Designing a minibinder against a DUF488 protein

The target is a DUF488 domain-containing protein from the Bacillus cereus group.

Target sequence: MNGTLYCVCISRIKDLPDIDLKFFAVRVKKFLPDGWEYIDSLAPSKRLFSDTQNFKKEGSWNEESFQKFYKPRFRDEITNNHQAKADLKRMVLELRSGKDVAFACYCGNHQICHRGIIGEIFENVGFQVIYI

Starting binder sequence: NLKHIIKILKFIIRLIKKSRGSEESIESVIRQLIKDMRKYKVSPKEIEKLVNVHVKEMGISKKQEKDLRRRIKKFMKKLQ

Backbone model:
Amino acid sequence: MNGTLYCVCISRIKDLPDIDLKFFAVRVKKFLPDGWEYIDSLAPSKRLFSDTQNFKKEGSWNEESFQKFYKPRFRDEITNNHQAKADLKRMVLELRSGKDVAFACYCGNHQICHRGIIGEIFENVGFQVIYI
Amino acid sequence: NLKHIIKILKFIIRLIKKSRGSEESIESVIRQLIKDMRKYKVSPKEIEKLVNVHVKEMGISKKQEKDLRRRIKKFMKKLQ
């Protein structure tokens, strides 16, 4: 049986089971919890992050703008990023070995965050994903 | 796949058993359980059987068991 991917808000990491591979995937690293590995390859680019902040300032950050604007750009960034592909492969290999993986960001709502996009990618290839 | 349902159910039970699981985490994972029940076409009766098996296996208190069943019923109603 494959492991489970936990896509978790960083404020809820205490609720995780014991997990060896734990990625903290953010553009701006304010801190790094013990036992977590920082990666920026699976975080939005500086430009995409900045554009998202502008949507928020204008009050237009919602599921529609996420689906139509953010999600396609983030997927394109991942597809064109050699390090992102390598980090995704590390996650796949760990899951296929029967071990769980954690993927964390700051945002509390996975439905409008890159953590949700990563989760969807793994769901689409048959892995179980739990969102916390 | 029933194995996926069992894993998520056991995770919910663990959160409740520890008393450390945040309300937000428990709610989020129960919503995921309901979503996976629909995806794998697992009936409410099948979930009740799994709950019976795994609450005994994992050794939670009667109070914790009542809390688990109440939460699952609550979210199943919301999604009807």

All structures and outcomes described here come from computation, and none has been measured in the laboratory.

1. What does Gln32→Met/Lys35→Tyr, in the binder's second helix, do to the starting design? It makes binding far less likely, by the model. Originally Gln32 rests against target Tyr131, and Lys35 only grazes target Glu123. The mutant cannot be placed reliably on the target, so there are no new contacts to interpret. The starting sequence remains the working design.

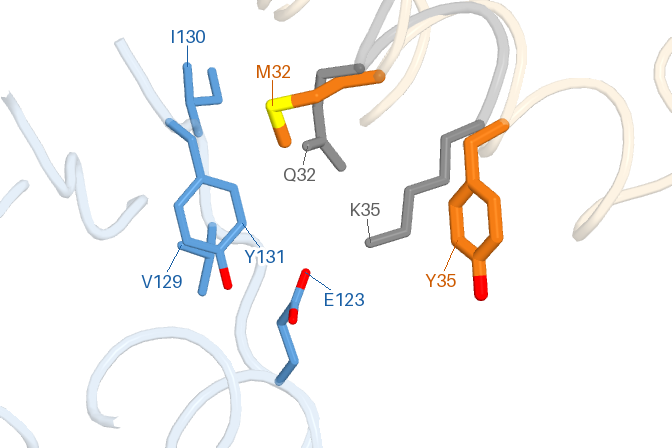
Gln32→Met/Lys35→Tyr, with old side chains in gray, new ones in orange, and target Glu123, Val129, Ile130 and Tyr131 in blue. In every panel, a dashed line is a polar contact in that particular model; the text counts only contacts that most of the models share.

2. How does Lys3→Gln fare, near the start of the first helix? It is predicted to bind better and joins the working design. Both side chains lie against target Met1, so the contacts do not explain the gain from removing this positive charge.

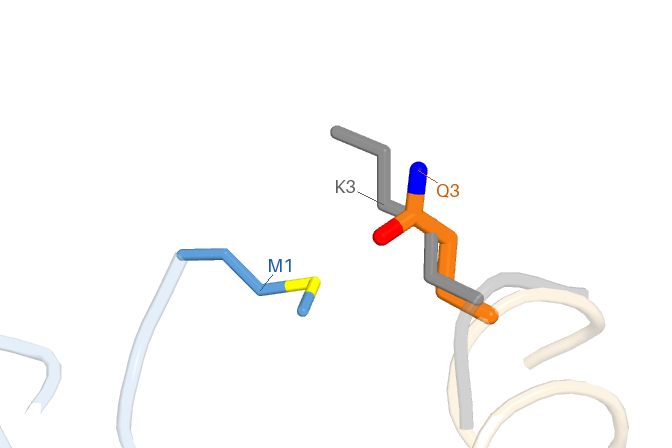
Lys3→Gln beside target Met1.

3. What follows from Phe11→Met, midway along the first helix? The mutant underperforms in silico. The phenylalanine ring touches target Tyr6, Asp15, Pro17, Ile130 and Ile132, whereas methionine keeps only Asp15 and Ile132. Binder Gln32 also loses its hold on target Tyr131. A broad ring probably fills this largely nonpolar patch better than a slender, flexible chain.

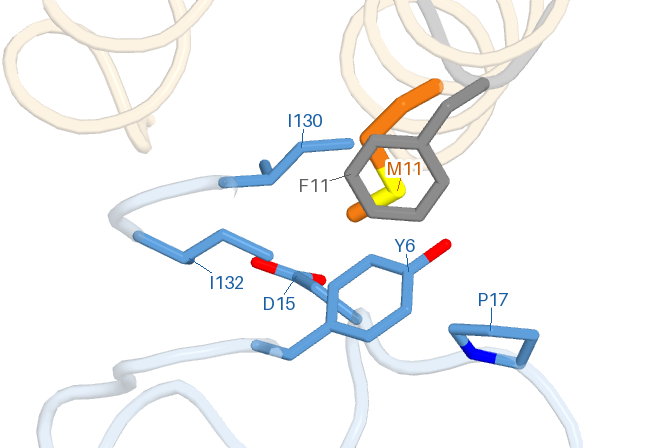
Phe11→Met among target Tyr6, Asp15, Pro17, Ile130 and Ile132.

4. Does Glu24→Tyr/Val29→Ile, in the second helix, help or hurt? The pair is predicted to destabilize the complex. Glu24 forms a salt bridge with target Arg12; tyrosine instead leans on that arginine and hydrogen-bonds to target His110 and the backbone of Gly108. Ile29, though larger than valine, has less contact with target Ile130. The new bonds apparently fail to repay the losses, but either substitution could be responsible.

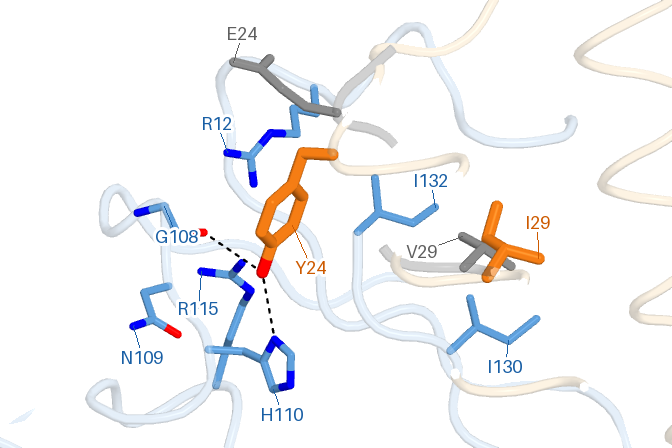
Glu24→Tyr/Val29→Ile with target residues including Arg12, Gly108, His110 and Ile130.

5. What about Arg20→His, in the loop between these helices? Predicted binding is about the same, and the working design keeps arginine. Histidine gives up a hydrogen bond to the backbone of target Lys14 and finds no lasting partner. The bond from binder Ser22 to target Asp15 also disappears, which suggests that neither loop contact is essential.

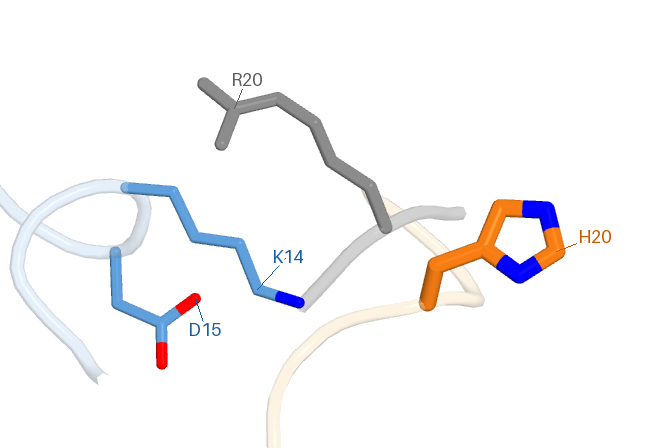
Arg20→His near target Lys14 and Asp15.

6. How does Gln3→Tyr/Gln32→Val, spanning both helices, compare? It is predicted to bind far worse. Tyr3 still lies against target Met1, but Val32 merely brushes target Val129, where glutamine touches target Tyr131 and hydrogen-bonds to its backbone. Short, nonpolar valine cannot replace that amide. Position 32 is the likelier cause, as it also changes in the first mutant, though neither mutant isolates it.

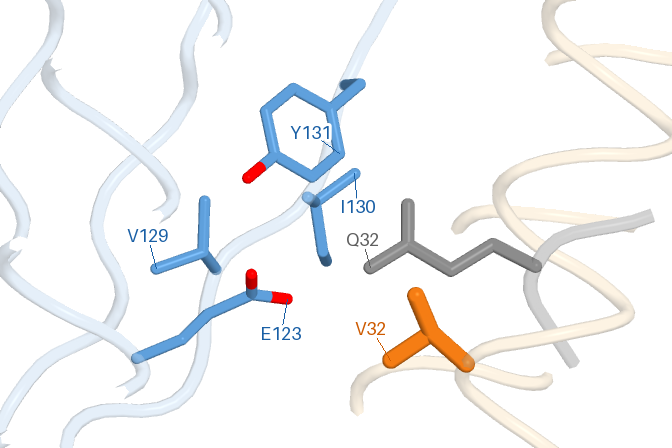
Gln32→Val with target Glu123, Val129, Ile130 and Tyr131.

7. What happens with Phe11→Ile/Leu15→Arg in the first helix? By the model, this mutant is far less likely to bind. Ile11 retains only target Tyr6 and Ile132 from the ring's patch. Arg15 turns leucine's simple contact with target Asp15 into a salt bridge, but also comes close to the positive charge of target Arg12. The binder shifts, losing its contact with target Met1 and its backbone bond to target Gln128. Poorer filling and charge repulsion may both contribute.

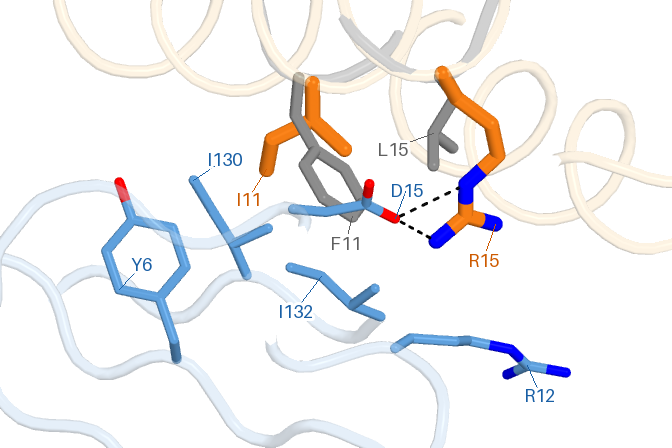
Phe11→Ile/Leu15→Arg, with the old binder laid onto the new pose, near target Tyr6, Arg12, Asp15, Ile130 and Ile132.

8. How does the model respond to Lys7→Gln, also in the first helix? It predicts worse binding. Lysine hydrogen-bonds to target Thr4, forms a salt bridge with target Asp100 and lies along target Gln128. Glutamine only skims target Met1 and Gln128, so the site seems to need lysine's reach, its charge, or both.

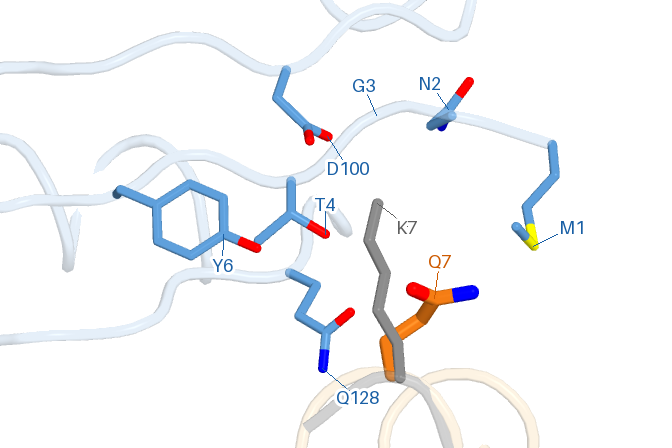
Lys7→Gln with target residues including Met1, Thr4, Asp100 and Gln128.

9. What comes of His4→Asp/Ser25→Asp, which adds an acid to each of these helices? The mutant underperforms in silico. Asp4 keeps histidine's contacts with target Gln128. Ser25 hydrogen-bonds to target Asp15, but Asp25 pairs with target Arg12 instead, perhaps repelled by the other acid. Binder Ser28 and Val29 lose their contacts with target Tyr131 and Ile130, while binder Arg14 gains bonds to the target backbone. A new salt bridge can thus accompany a net loss.

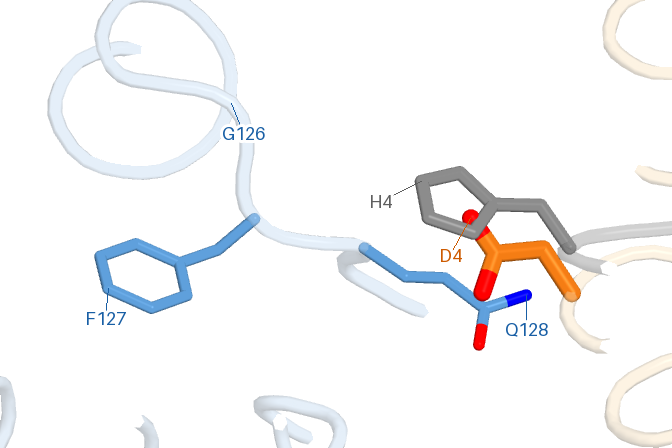
His4→Asp beside target Gly126, Phe127 and Gln128.

10. Does Arg20→Tyr in the loop make a difference? The mutant is about as likely to bind, by the model, and is not kept. Tyrosine hardly reaches target Lys14 and lacks arginine's bond to its backbone. As with histidine, that bond appears dispensable.

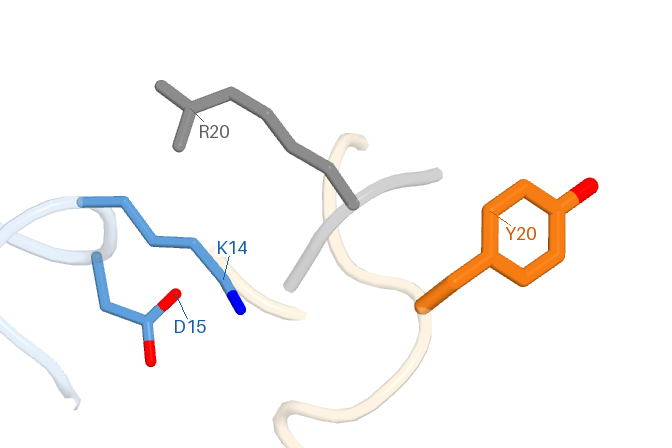
Arg20→Tyr near target Lys14 and Asp15.

11. Where does His4→Phe, early in the first helix, lead? It is predicted to stabilize the complex and enters the working design. Residue 4 still rests on target Gln128 and bonds to it through its own backbone, and the new ring also meets target Phe127. A more hydrophobic ring plausibly suits this target loop, although the Phe127 contact does not persist in later models.

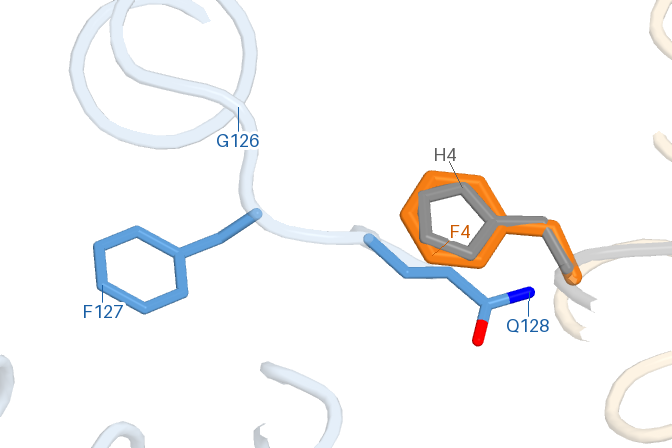
His4→Phe beside target Gly126, Phe127 and Gln128.

12. What is the effect of Ile8→Tyr/Ser28→Asp, in the first and second helices? The mutant outperforms the working design in silico, and both substitutions are carried forward. Tyr8 covers target Ile130, as isoleucine does. Asp28 exchanges serine's hydrogen bond to the backbone of target Tyr131 for a salt bridge with target Arg12. Meanwhile, binder Phe11 and Gln32 lose contact with target Ile130. The gain could come from the larger ring, the charge pair, or both.

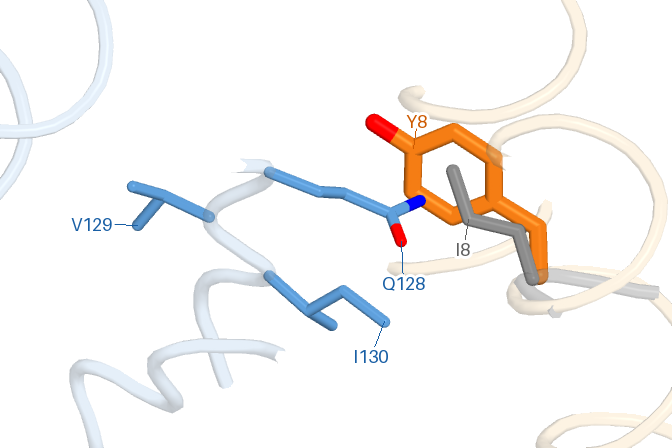
Ile8→Tyr with target Gln128, Val129 and Ile130.

13. How does Arg14→His/Glu27→Lys perform, again across both helices? It roughly ties with the working design in silico and is set aside. His14 preserves arginine's contact with target Pro17 and adds a hydrogen bond to the backbone of target Asp15. Residue 27 has no stable partner on the target with either charge, which may be why the reversal is tolerated.

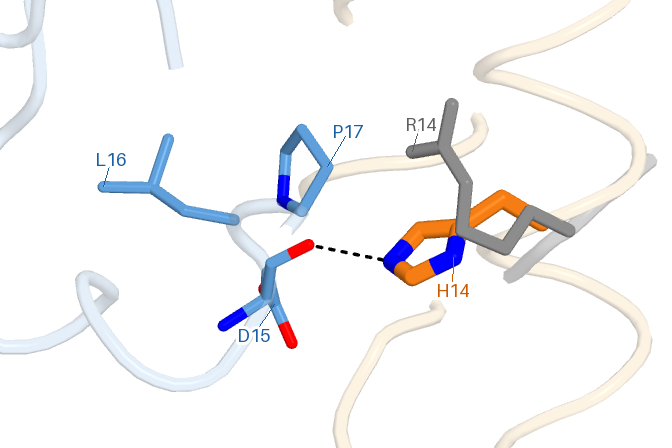
Arg14→His near target Asp15, Leu16 and Pro17.

14. What results from Phe4→Arg/Asp28→Ser, which alters the charge of both helices? Predicted binding is far worse. Arg4 still touches target Gln128 but loses the backbone hydrogen bond, and Ser28 replaces the salt bridge to target Arg12 with no lasting contact. The binder shifts, loosening Gln3 and Lys7 from the target. Earlier working designs tolerate Ser28, which casts suspicion on Arg4 without isolating it.

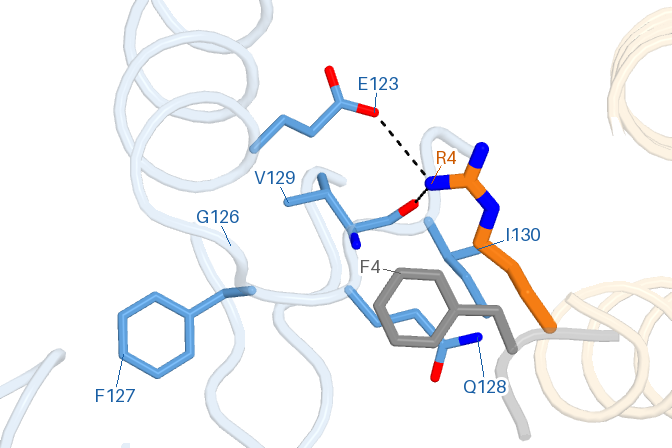
Phe4→Arg with target residues including Gly126, Phe127 and Gln128.

15. Does Arg14→Gly, which removes a side chain from the first helix, change the picture? Predicted binding is essentially unchanged, and arginine stays. The contact with target Pro17 vanishes, so it probably contributes little.

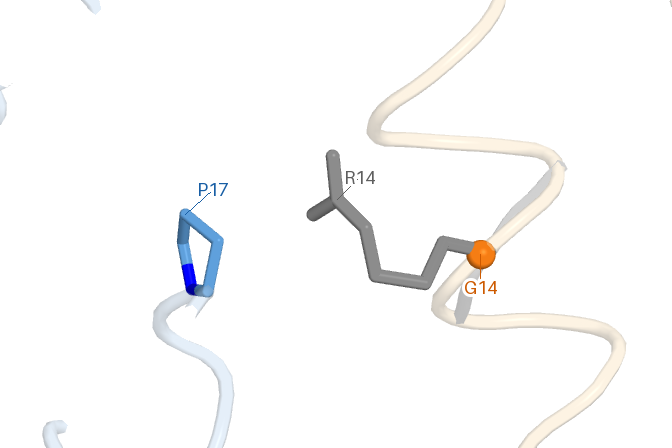
Arg14→Gly beside target Pro17.

16. How does Phe4→Ser in the first helix turn out? The mutant is less likely to bind, by the model, and is not kept. Serine touches target Gln128 but lacks the backbone hydrogen bond. Binder Lys7 also loses its salt bridge with target Asp100 and gains a bond to the backbone of target Asn2. The ring at position 4 may help seat this whole end of the helix.

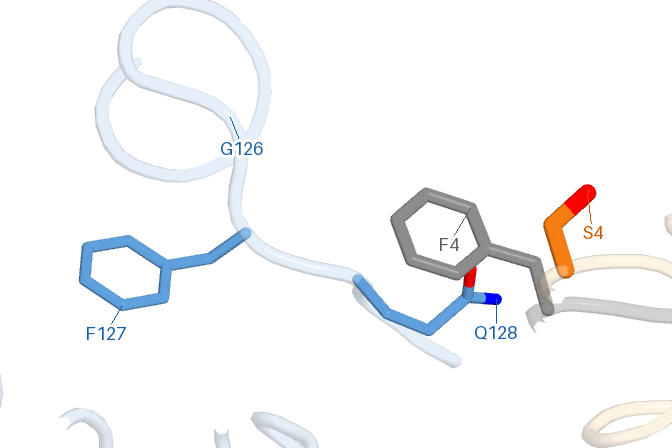
Phe4→Ser beside target Gly126, Phe127 and Gln128.

The best design overall carries Lys3→Gln/His4→Phe/Ile8→Tyr/Ser28→Asp. It is predicted to bind far better than the start, with a confidently modelled interface.

Final binder sequence: NLQFIIKYLKFIIRLIKKSRGSEESIEDVIRQLIKDMRKYKVSPKEIEKLVNVHVKEMGISKKQEKDLRRRIKKFMKKLQ

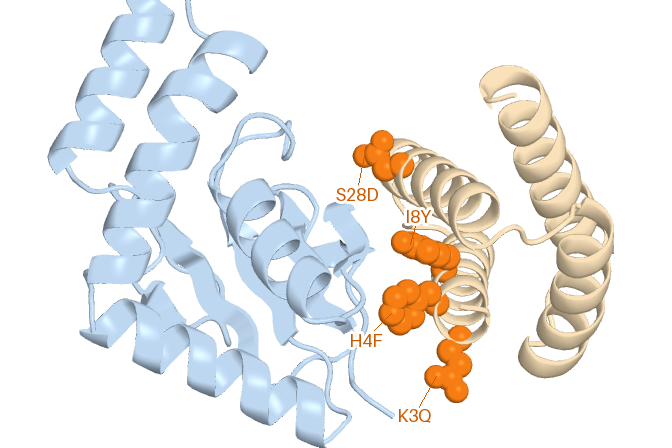
The final complex, with the target in pale blue, the binder in pale orange, and side chains that differ from the start as orange spheres.

In the binder's first helix, the predictions favor Phe4 against target Gln128, a long, positive Lys7 reaching target Thr4 and Asp100, and an aromatic Phe11 over target Tyr6, Pro17 and Ile132. They also prefer glutamine to lysine at position 3. With support only from paired substitutions, they favor Tyr8 on target Ile130, an acidic Asp28 facing target Arg12, and the Gln32 amide bonded to the backbone of target Tyr131.

Binder positions 14, 20 and 27 appear tolerant of the changes tried. The predictions argue against replacing the rings at 4 and 11 with nonaromatic side chains or neutralizing Lys7. Less directly, they also argue against nonpolar residues at 32, a positive charge near target Arg12, and gaining polar contacts at the expense of those along the target's Ile130–Ile132 strand.